# Reshaping a minibinder for dephospho-CoA kinase

The surface this binder covered had two main flanks: a helix bearing positive charges beside greasy side chains, and a helix offering a mostly uncharged ledge. It belonged to dephospho-CoA kinase from unclassified Candidatus Peregrinibacteria, and the binder was a two-helix design of 68 residues. All structures and outcomes here were computed, and none was tested experimentally.

Target sequence: MKHLIVGVSGKIGSGKTTFCNMCEKFGAMHINSDKIVHKMYESHGKGAKLVKDIFGSEYLDENGTVLRARLRKHFIESNEEFKRFLDKFYPILVKEIVGRIKTSGSRVIFLEFIDFDIKIFKKLIDVLVHIECDEKLIFKRYGKKFPVDYLKQVLAIQKFSKSPNIVIKNNFTKADLRSRARDFIMSI

Starting binder: MDEDEKENFAAFSSIFKEYERVEKKYKKLKKKISKKKGKSKEAKSILKRLKSLIKILEDMLKLLFLMS

This is the structural model for those sequences.
Amino acid sequence: MKHLIVGVSGKIGSGKTTFCNMCEKFGAMHINSDKIVHKMYESHGKGAKLVKDIFGSEYLDENGTVLRARLRKHFIESNEEFKRFLDKFYPILVKEIVGRIKTSGSRVIFLEFIDFDIKIFKKLIDVLVHIECDEKLIFKRYGKKFPVDYLKQVLAIQKFSKSPNIVIKNNFTKADLRSRARDFIMSI
Amino acid sequence: MDEDEKENFAAFSSIFKEYERVEKKYKKLKKKISKKKGKSKEAKSILKRLKSLIKILEDMLKLLFLMS
């Protein structure tokens, strides 16, 4: 079965996950890369295996789950080891995503990811949708959920493709976003 | 906010501060060298290492965000 793979990007708090969830309710599949990464670090996940192979079992708990805080500290202390890890980690993540695409019964799949400028992720998608939201509105909607400094820091480092195929603005109501999600799915 | 979320925000902030510090050093050195014709090999090597470190720190911040 051929699938239409829609990449979805957007700033923290832009509503890209909400948009994808709305599309899922209209019959599409949603692949959230964050959830896959979390599962990869759980006991017996491919991420946990990679951490053990590269860094040793002291970075795993007694159940074989990745000790995230310890791993983060190690990457801060050794940037070359982080680069070596990432060069192996992203291909494993791509393989997991491809496997989920291949076993999907859905005609349309929404792939949510933070950086489609990474070539191996850009190759997975047919169409790139970017969810835009005014930063002022992001702070208004999410300033109580996240520390303000964290939002500022994430927004300062987030960079996105300069040429998305489609831009969908999320500066209005949830009902407006739902209507835009429906219109988008109907157009493809 | 639970303890795992607090630790993640603190780790992100720590790496972000290092990213800012390195980016400032890179911009200052790049500006200084661009004003001098015939740049030294040592200065070009330092710029290259700083740029590589900036990329690594950006990728760490992206992964930490993805993991959060």
């Amino acid at each position: 079965m051929k699938h239409l793979i829609v990449g979805v990007s957007g700033k923290i708090g832009s509503g890209k996950t909400t948009f994808c969830n709305m599309c899922e309710k209209f019959g599409a599949m949603h692949i959230n890369s964050d959830k896959i990464v979390h599962k990869m670090y759980e006991s017996h996940g491919k991420g946990a295996k990679l951490v053990k192979d590269i860094f040793g079992s002291e970075y795993l708990d007694e159940n074989g789950t990745v000790l995230r805080a310890r791993l983060r500290k190690h990457f801060i202390e050794s940037n070359e080891e982080f680069k070596r890890f990432l060069d192996k980690f992203y291909p494993i993540l791509v393989k997991e995503i491809v496997g989920r695409i291949k076993t999907s019964g859905s005609r349309v799949i929404f792939l949510e990811f933070i950086d489609f400028d990474i070539k191996i992720f850009k190759k997975l998608i047919d169409v790139l949708v970017h969810i835009e939201c005014d930063e002022k509105l992001i702070f208004k909607r999410y300033g109580k959920k996240f520390p303000v400094d964290y939002l500022k820091q994430v927004l300062a480092i987030q960079k996105f493709s300069k040429s998305p195929n489609i831009v969908i603005k999320n500066n209005f109501t949830k009902a407006d976003l739902r209507s835009r999600a429906r219109d988008f799915i109907m157009s493809i | 906010m639970d303890e795992d979320e607090k630790e993640n925000f603190a780790a992100f902030s720590s790496i972000f501060k290092e990213y800012e510090r390195v980016e400032k050093k890179y911009k200052k050195l790049k500006k200084k060298i661009s004003k001098k014709k015939g740049k030294s090999k040592e200065a070009k090597s330092i710029l290259k290492r700083l740029k590589s470190l900036i990329k690594i720190l950006e990728d760490m911040l992206k992964l930490l965000f993805l993991m959060s």

Each variant was made from the running best, initially the starting binder, and compared with it. Only improvements were carried forward.

## N8S and F12W

The binder's Asn8 grazed target Arg72, while its Phe12 lay against target Tyr150, Gln153, Val154 and Ile157. Against the target, the N8S/F12W form was predicted to perform far worse than the running best. No reliable pose emerged. Tryptophan may have been too bulky for the ledge, though the two substitutions' effects were entangled.

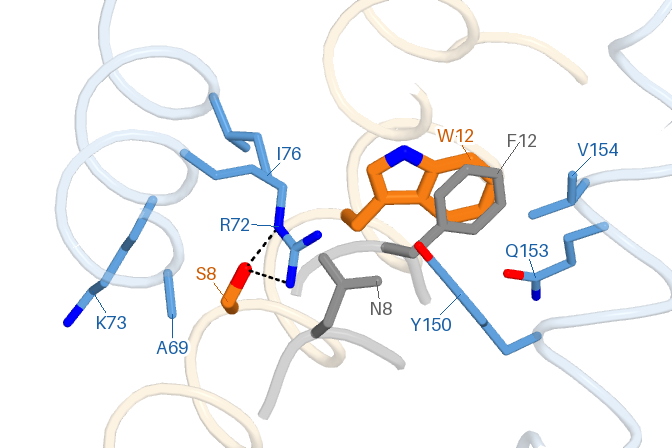
N8S and F12W near target Arg72, Tyr150 and Gln153, with old side chains gray, new ones orange and target residues blue. In every panel, a dashed line is a polar contact in that particular model; the discussion ignores those that don't recur across predictions.

## S13R

Ser13, on the binder's first helix, hydrogen-bonded to target Gln153. With S13R, predicted binding weakened. Arginine formed a salt bridge with target Asp149 instead, and some packing elsewhere disappeared. The long side chain perhaps disturbed how the helix sat.

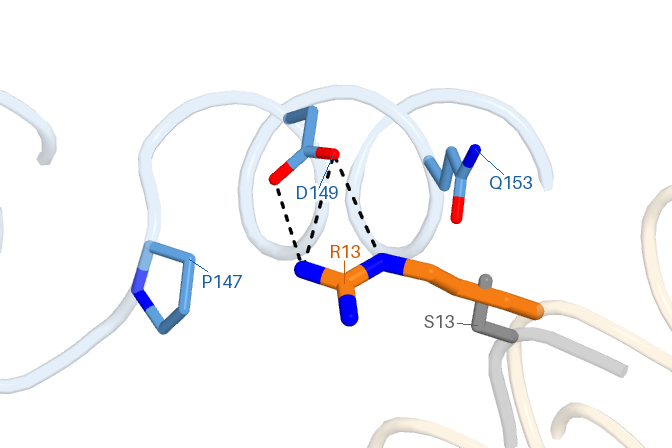
S13R beside target Pro147, Asp149 and Gln153.

## I15V and F16L

The binder's Ile15 touched target Ile76, and its Phe16 covered target Gln153, Ala156 and Ile157. My read on I15V with F16L: probably a large loss in predicted affinity. The binder could not be placed with confidence. Shrinking both side chains may have thinned the packing on both flanks at once.

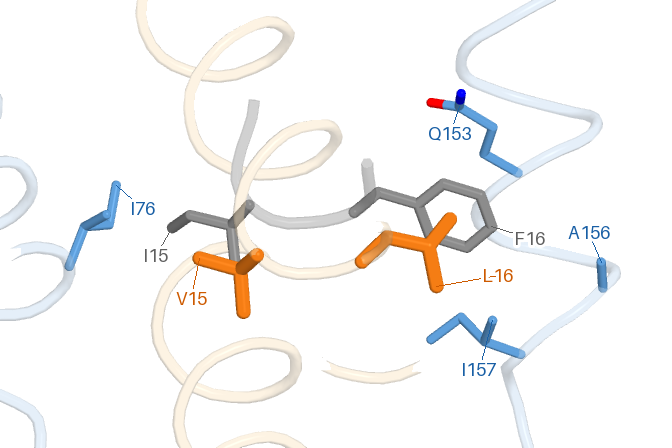
I15V and F16L with target Ile76, Gln153, Ala156 and Ile157.

## N8Y

The binder was altered by N8Y, replacing the asparagine that brushed target Arg72. Its modelled grip stayed about as it was. Tyrosine leaned on target Arg72 and Tyr150 and hydrogen-bonded to the latter, but losses elsewhere, including binder Ser13's hydrogen bond, may have offset that.

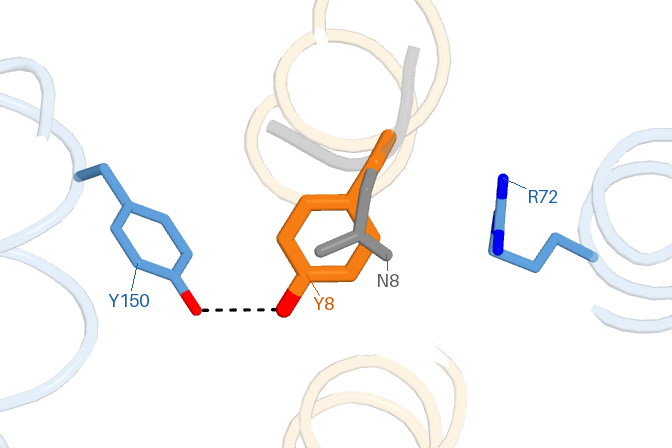
N8Y with target Arg72 and Tyr150.

## E58F and M67E

On the binder's second helix, Glu58 paired with target Lys159, while Met67 rested on target Tyr41 and Arg68, making a backbone hydrogen bond to the latter. All told, the E58F/M67E variant was predicted to bind far more weakly. It adopted a different pose, with Phe58 against target Asn79, Phe82 and Lys83, and Glu67 lacking a steady partner. Exchanging charged and greasy positions probably undermined the original arrangement.

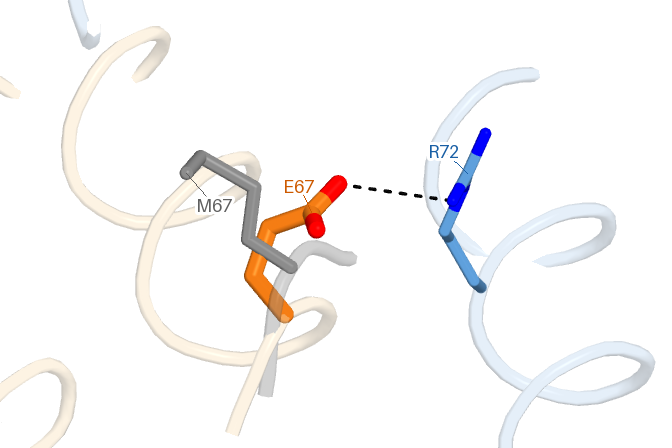
M67E near target Arg72, with the old binder laid onto the new pose.

## F12L

F12L removed the binder's ring from target Tyr150, Gln153, Val154 and Ile157. This form performed far worse than the running best in the predictions, yielding no trustworthy pose. Leucine is also hydrophobic, so the position probably depended on phenylalanine's size and flat shape.

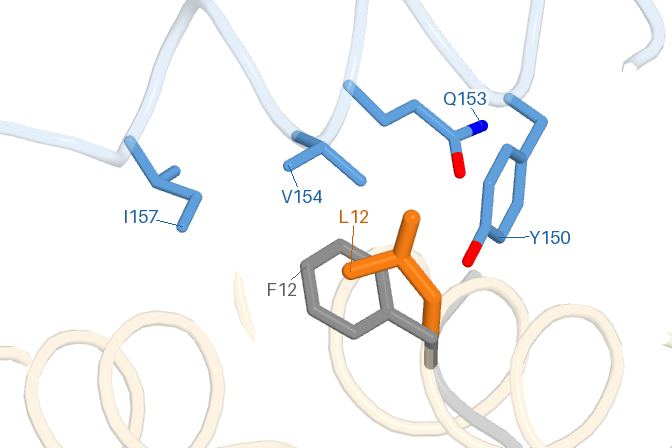
F12L among target Tyr150, Gln153, Val154 and Ile157.

## I15L and E58R

Binder Ile15 sat against target Ile76, and binder Glu58 formed a salt bridge with target Lys159. With I15L and E58R, computed binding held roughly steady. Leucine kept the Ile76 contact, while arginine lay against Lys159 despite their like charges. That salt bridge seemed dispensable, though new hydrogen bonds elsewhere may have compensated.

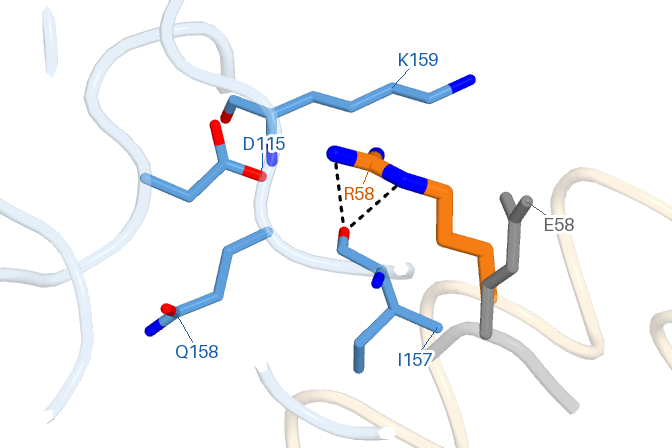
E58R near target Asp115, Ile157 and Lys159.

## F9R

The binder's Phe9 nestled against target Phe146, Pro147 and Tyr150. My read on F9R: probably no real difference in predicted affinity. Arginine retained only the Tyr150 contact, but binder Asp4 gained salt bridges to target Arg68 and Arg72, possibly balancing the loss.

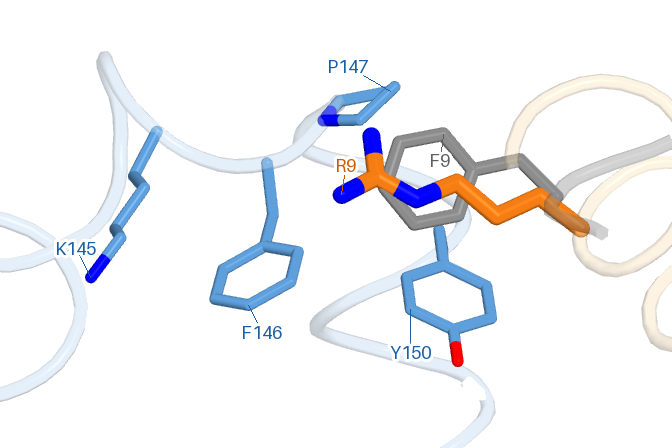
F9R beside target Phe146, Pro147 and Tyr150.

## M1I and F9G

The binder was altered by M1I and F9G, at two residues that both touched target Pro147. Its predicted grip was thereby greatly loosened, leaving no dependable pose. Glycine offers no side chain for packing and tends to destabilize helices, making it a plausible cause, although neither substitution was tried alone.

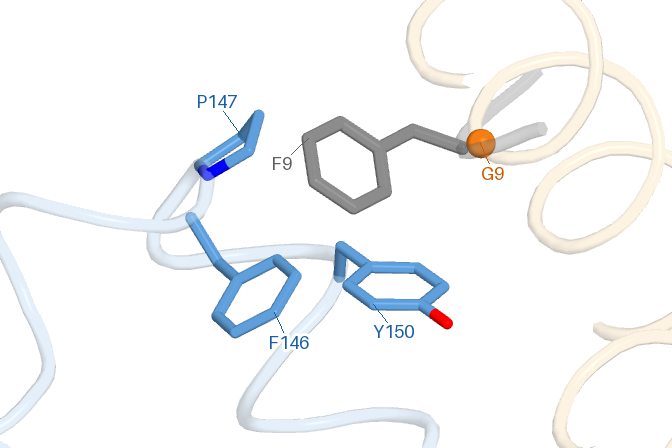
F9G beside target Phe146, Pro147 and Tyr150.

## L64F and L66D

Binder Leu64 touched target Arg72, and binder Leu66 met target Asp34, Val37, Phe113 and Ile114. All told, the L64F/L66D variant was expected to bind about the same. Phe64 settled among target Tyr41, Arg68, Leu71, Arg72, Phe75 and Phe82. Asp66 made a backbone hydrogen bond to target Tyr150 but sat near the likewise negative Asp34. A gain and a penalty may have cancelled.

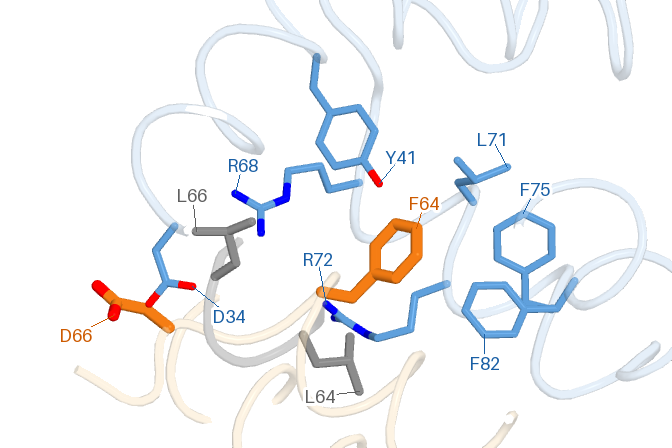
L64F and L66D near target Asp34, Tyr41, Arg72 and Phe75, with the old binder laid onto the new pose.

## L61N and K62R

The binder's Leu61 rested on target Ile157, while its Lys62 touched target Ile114 and paired with Asp115. The L61N/K62R form was predicted to perform far worse than the running best. In a shifted pose, Asn61 hydrogen-bonded to target Gln158, and Arg62 kept the salt bridge while touching target Ile118. Lost hydrophobic packing, including binder Met60's on target Phe75 and Phe82, was a likely reason.

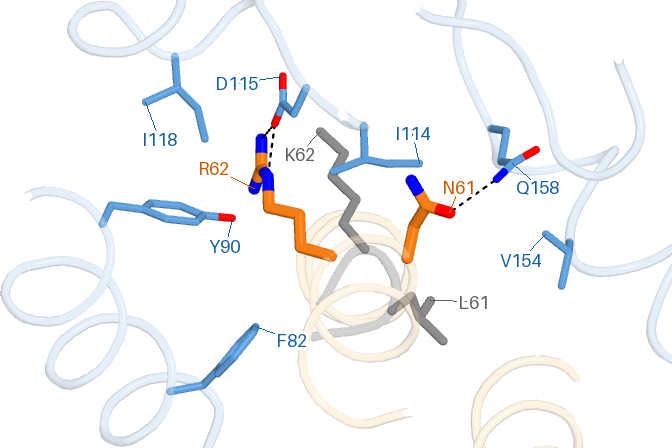
L61N and K62R near target Ile114, Asp115, Ile118 and Gln158.

## I15N

Binder Ile15 made a greasy contact with target Ile76. With I15N, modelled binding weakened. Asparagine still reached Ile76, but a polar amide presumably suited that hydrocarbon surface less well than isoleucine or leucine.

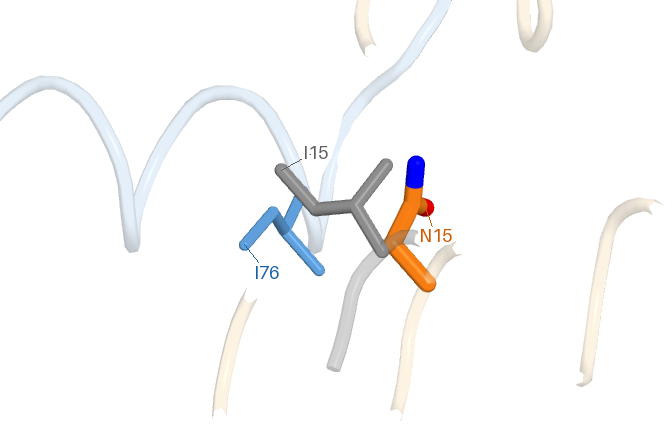
I15N next to target Ile76.

## F16H

The binder's Phe16 spanned target Gln153, Ala156 and Ile157. My read on F16H: probably a loss in computed affinity. The pose shifted, and histidine touched only Gln153. Its smaller, more polar ring may have covered the ledge poorly.

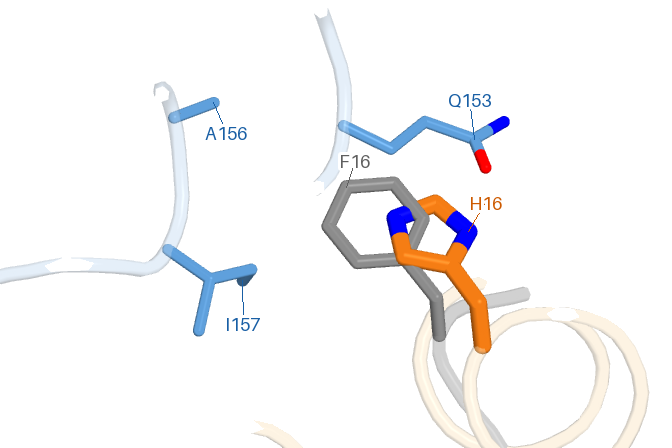
F16H with target Gln153, Ala156 and Ile157.

## M60Y

The binder was altered by M60Y, where methionine had lain against target Phe75, Asn79 and Phe82. Its predicted grip was thereby loosened. Tyrosine traded Phe75 for target Ile76, hydrogen-bonding to that residue's backbone. A rigid ring perhaps fitted less comfortably than flexible methionine.

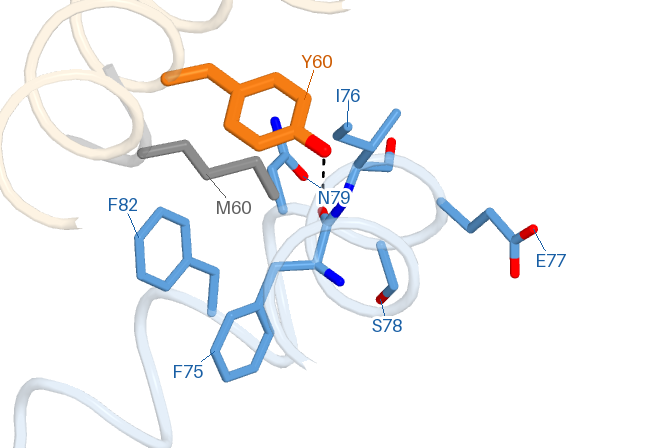
M60Y among target Phe75, Ile76, Asn79 and Phe82.

## F9Y and A11D

Binder Phe9 contacted target Phe146, Pro147 and Tyr150, while binder Ala11 touched target Arg72. All told, the F9Y/A11D variant was predicted to bind more strongly, and it became the running best. Tyr9 kept the Pro147 and Tyr150 contacts, and Asp11 formed salt bridges with target Arg72 and Lys73. Matching those positive charges plausibly helped, but neither substitution was isolated.

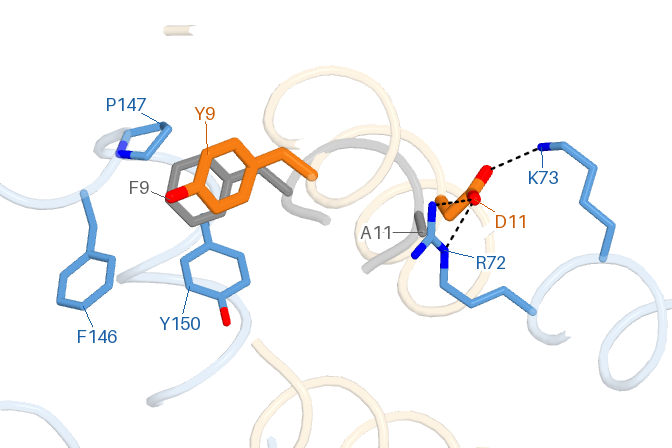
F9Y and A11D with target Arg72, Lys73, Pro147 and Tyr150.

## D11E

The binder's new Asp11 lay against target Arg72 and paired with both it and Lys73. The D11E form performed worse than the running best in the predictions. Glutamate kept only the Arg72 salt bridge. Since the charge was unchanged, its extra length probably spoiled the geometry.

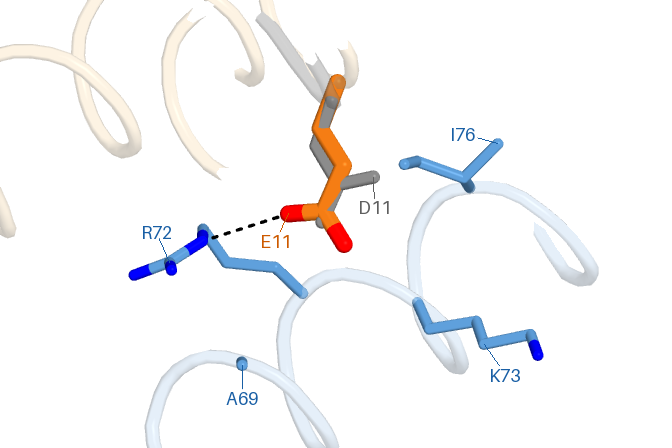
D11E near target Arg72, Lys73 and Ile76.

## L64F

Binder Leu64 rested against target Arg72. With L64F, this time alone, predicted binding improved, and the substitution joined F9Y and A11D in the running best. Phenylalanine still touched Arg72, while contacts elsewhere came and went. A flat ring can lie well against arginine, but the contacts did not clearly explain the gain.

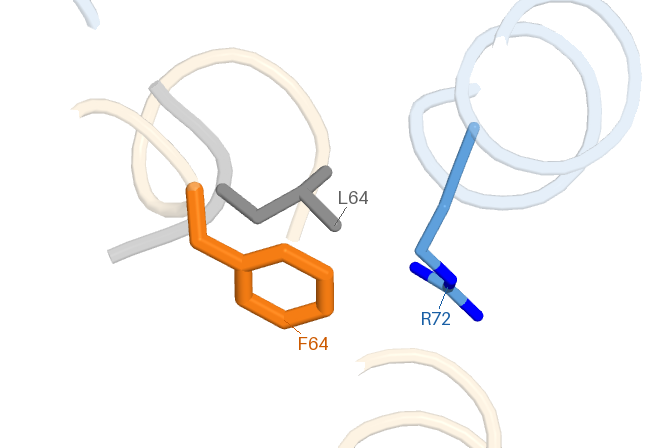
L64F beside target Arg72.

## S13H and F16Y

Binder Ser13 hydrogen-bonded to target Gln153, and binder Phe16 now touched target Gln153 and Ala156. My read on S13H with F16Y: probably no real difference in predicted affinity, so neither was kept. Histidine preserved the hydrogen bond, and tyrosine touched only Gln153. Retaining a polar partner and a benzene-type ring may have sufficed.

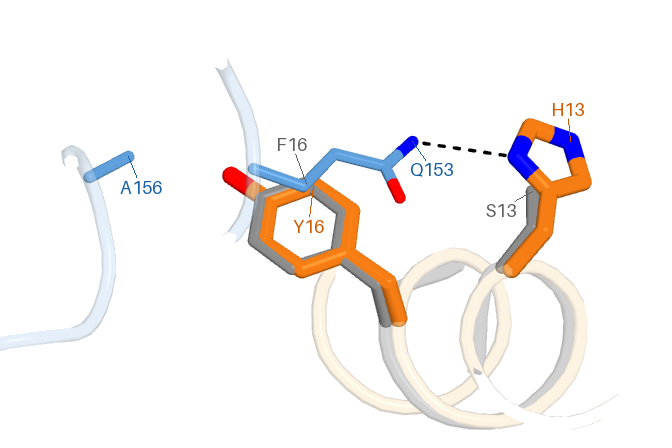
S13H and F16Y with target Gln153 and Ala156.

## What this target wants

The best design carried F9Y, A11D and L64F. It was predicted to bind far better than the start, with a confidently modelled interface.

Final binder: MDEDEKENYADFSSIFKEYERVEKKYKKLKKKISKKKGKSKEAKSILKRLKSLIKILEDMLKLFFLMS

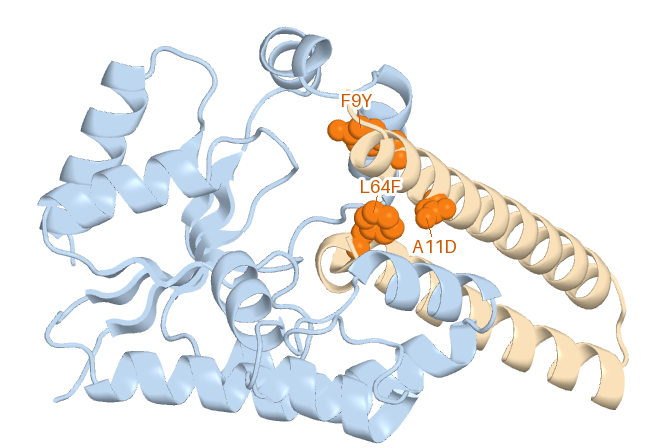
The final complex, with the target pale blue, the binder pale orange and the changed side chains as orange spheres.

On the binder's first helix, the predictions favored phenylalanine at position 12 and a similar ring at 16, facing the target's ledge around Gln153. Position 13 suited a hydrogen-bond partner for that glutamine, and 15 suited isoleucine or leucine against target Ile76. Position 9 accepted several large side chains that reached target Tyr150. At 11, aspartate was preferred over glutamate beside target Arg72 and Lys73.

On the second helix, they favored methionine at 60 against target Phe75 and Phe82, and phenylalanine at 64 against target Arg72. Paired substitutions suggested, less directly, keeping binder positions 61 and 67 hydrophobic. Above all, the predictions argued against shrinking the central hydrophobic side chains or trading their packing for polar contacts.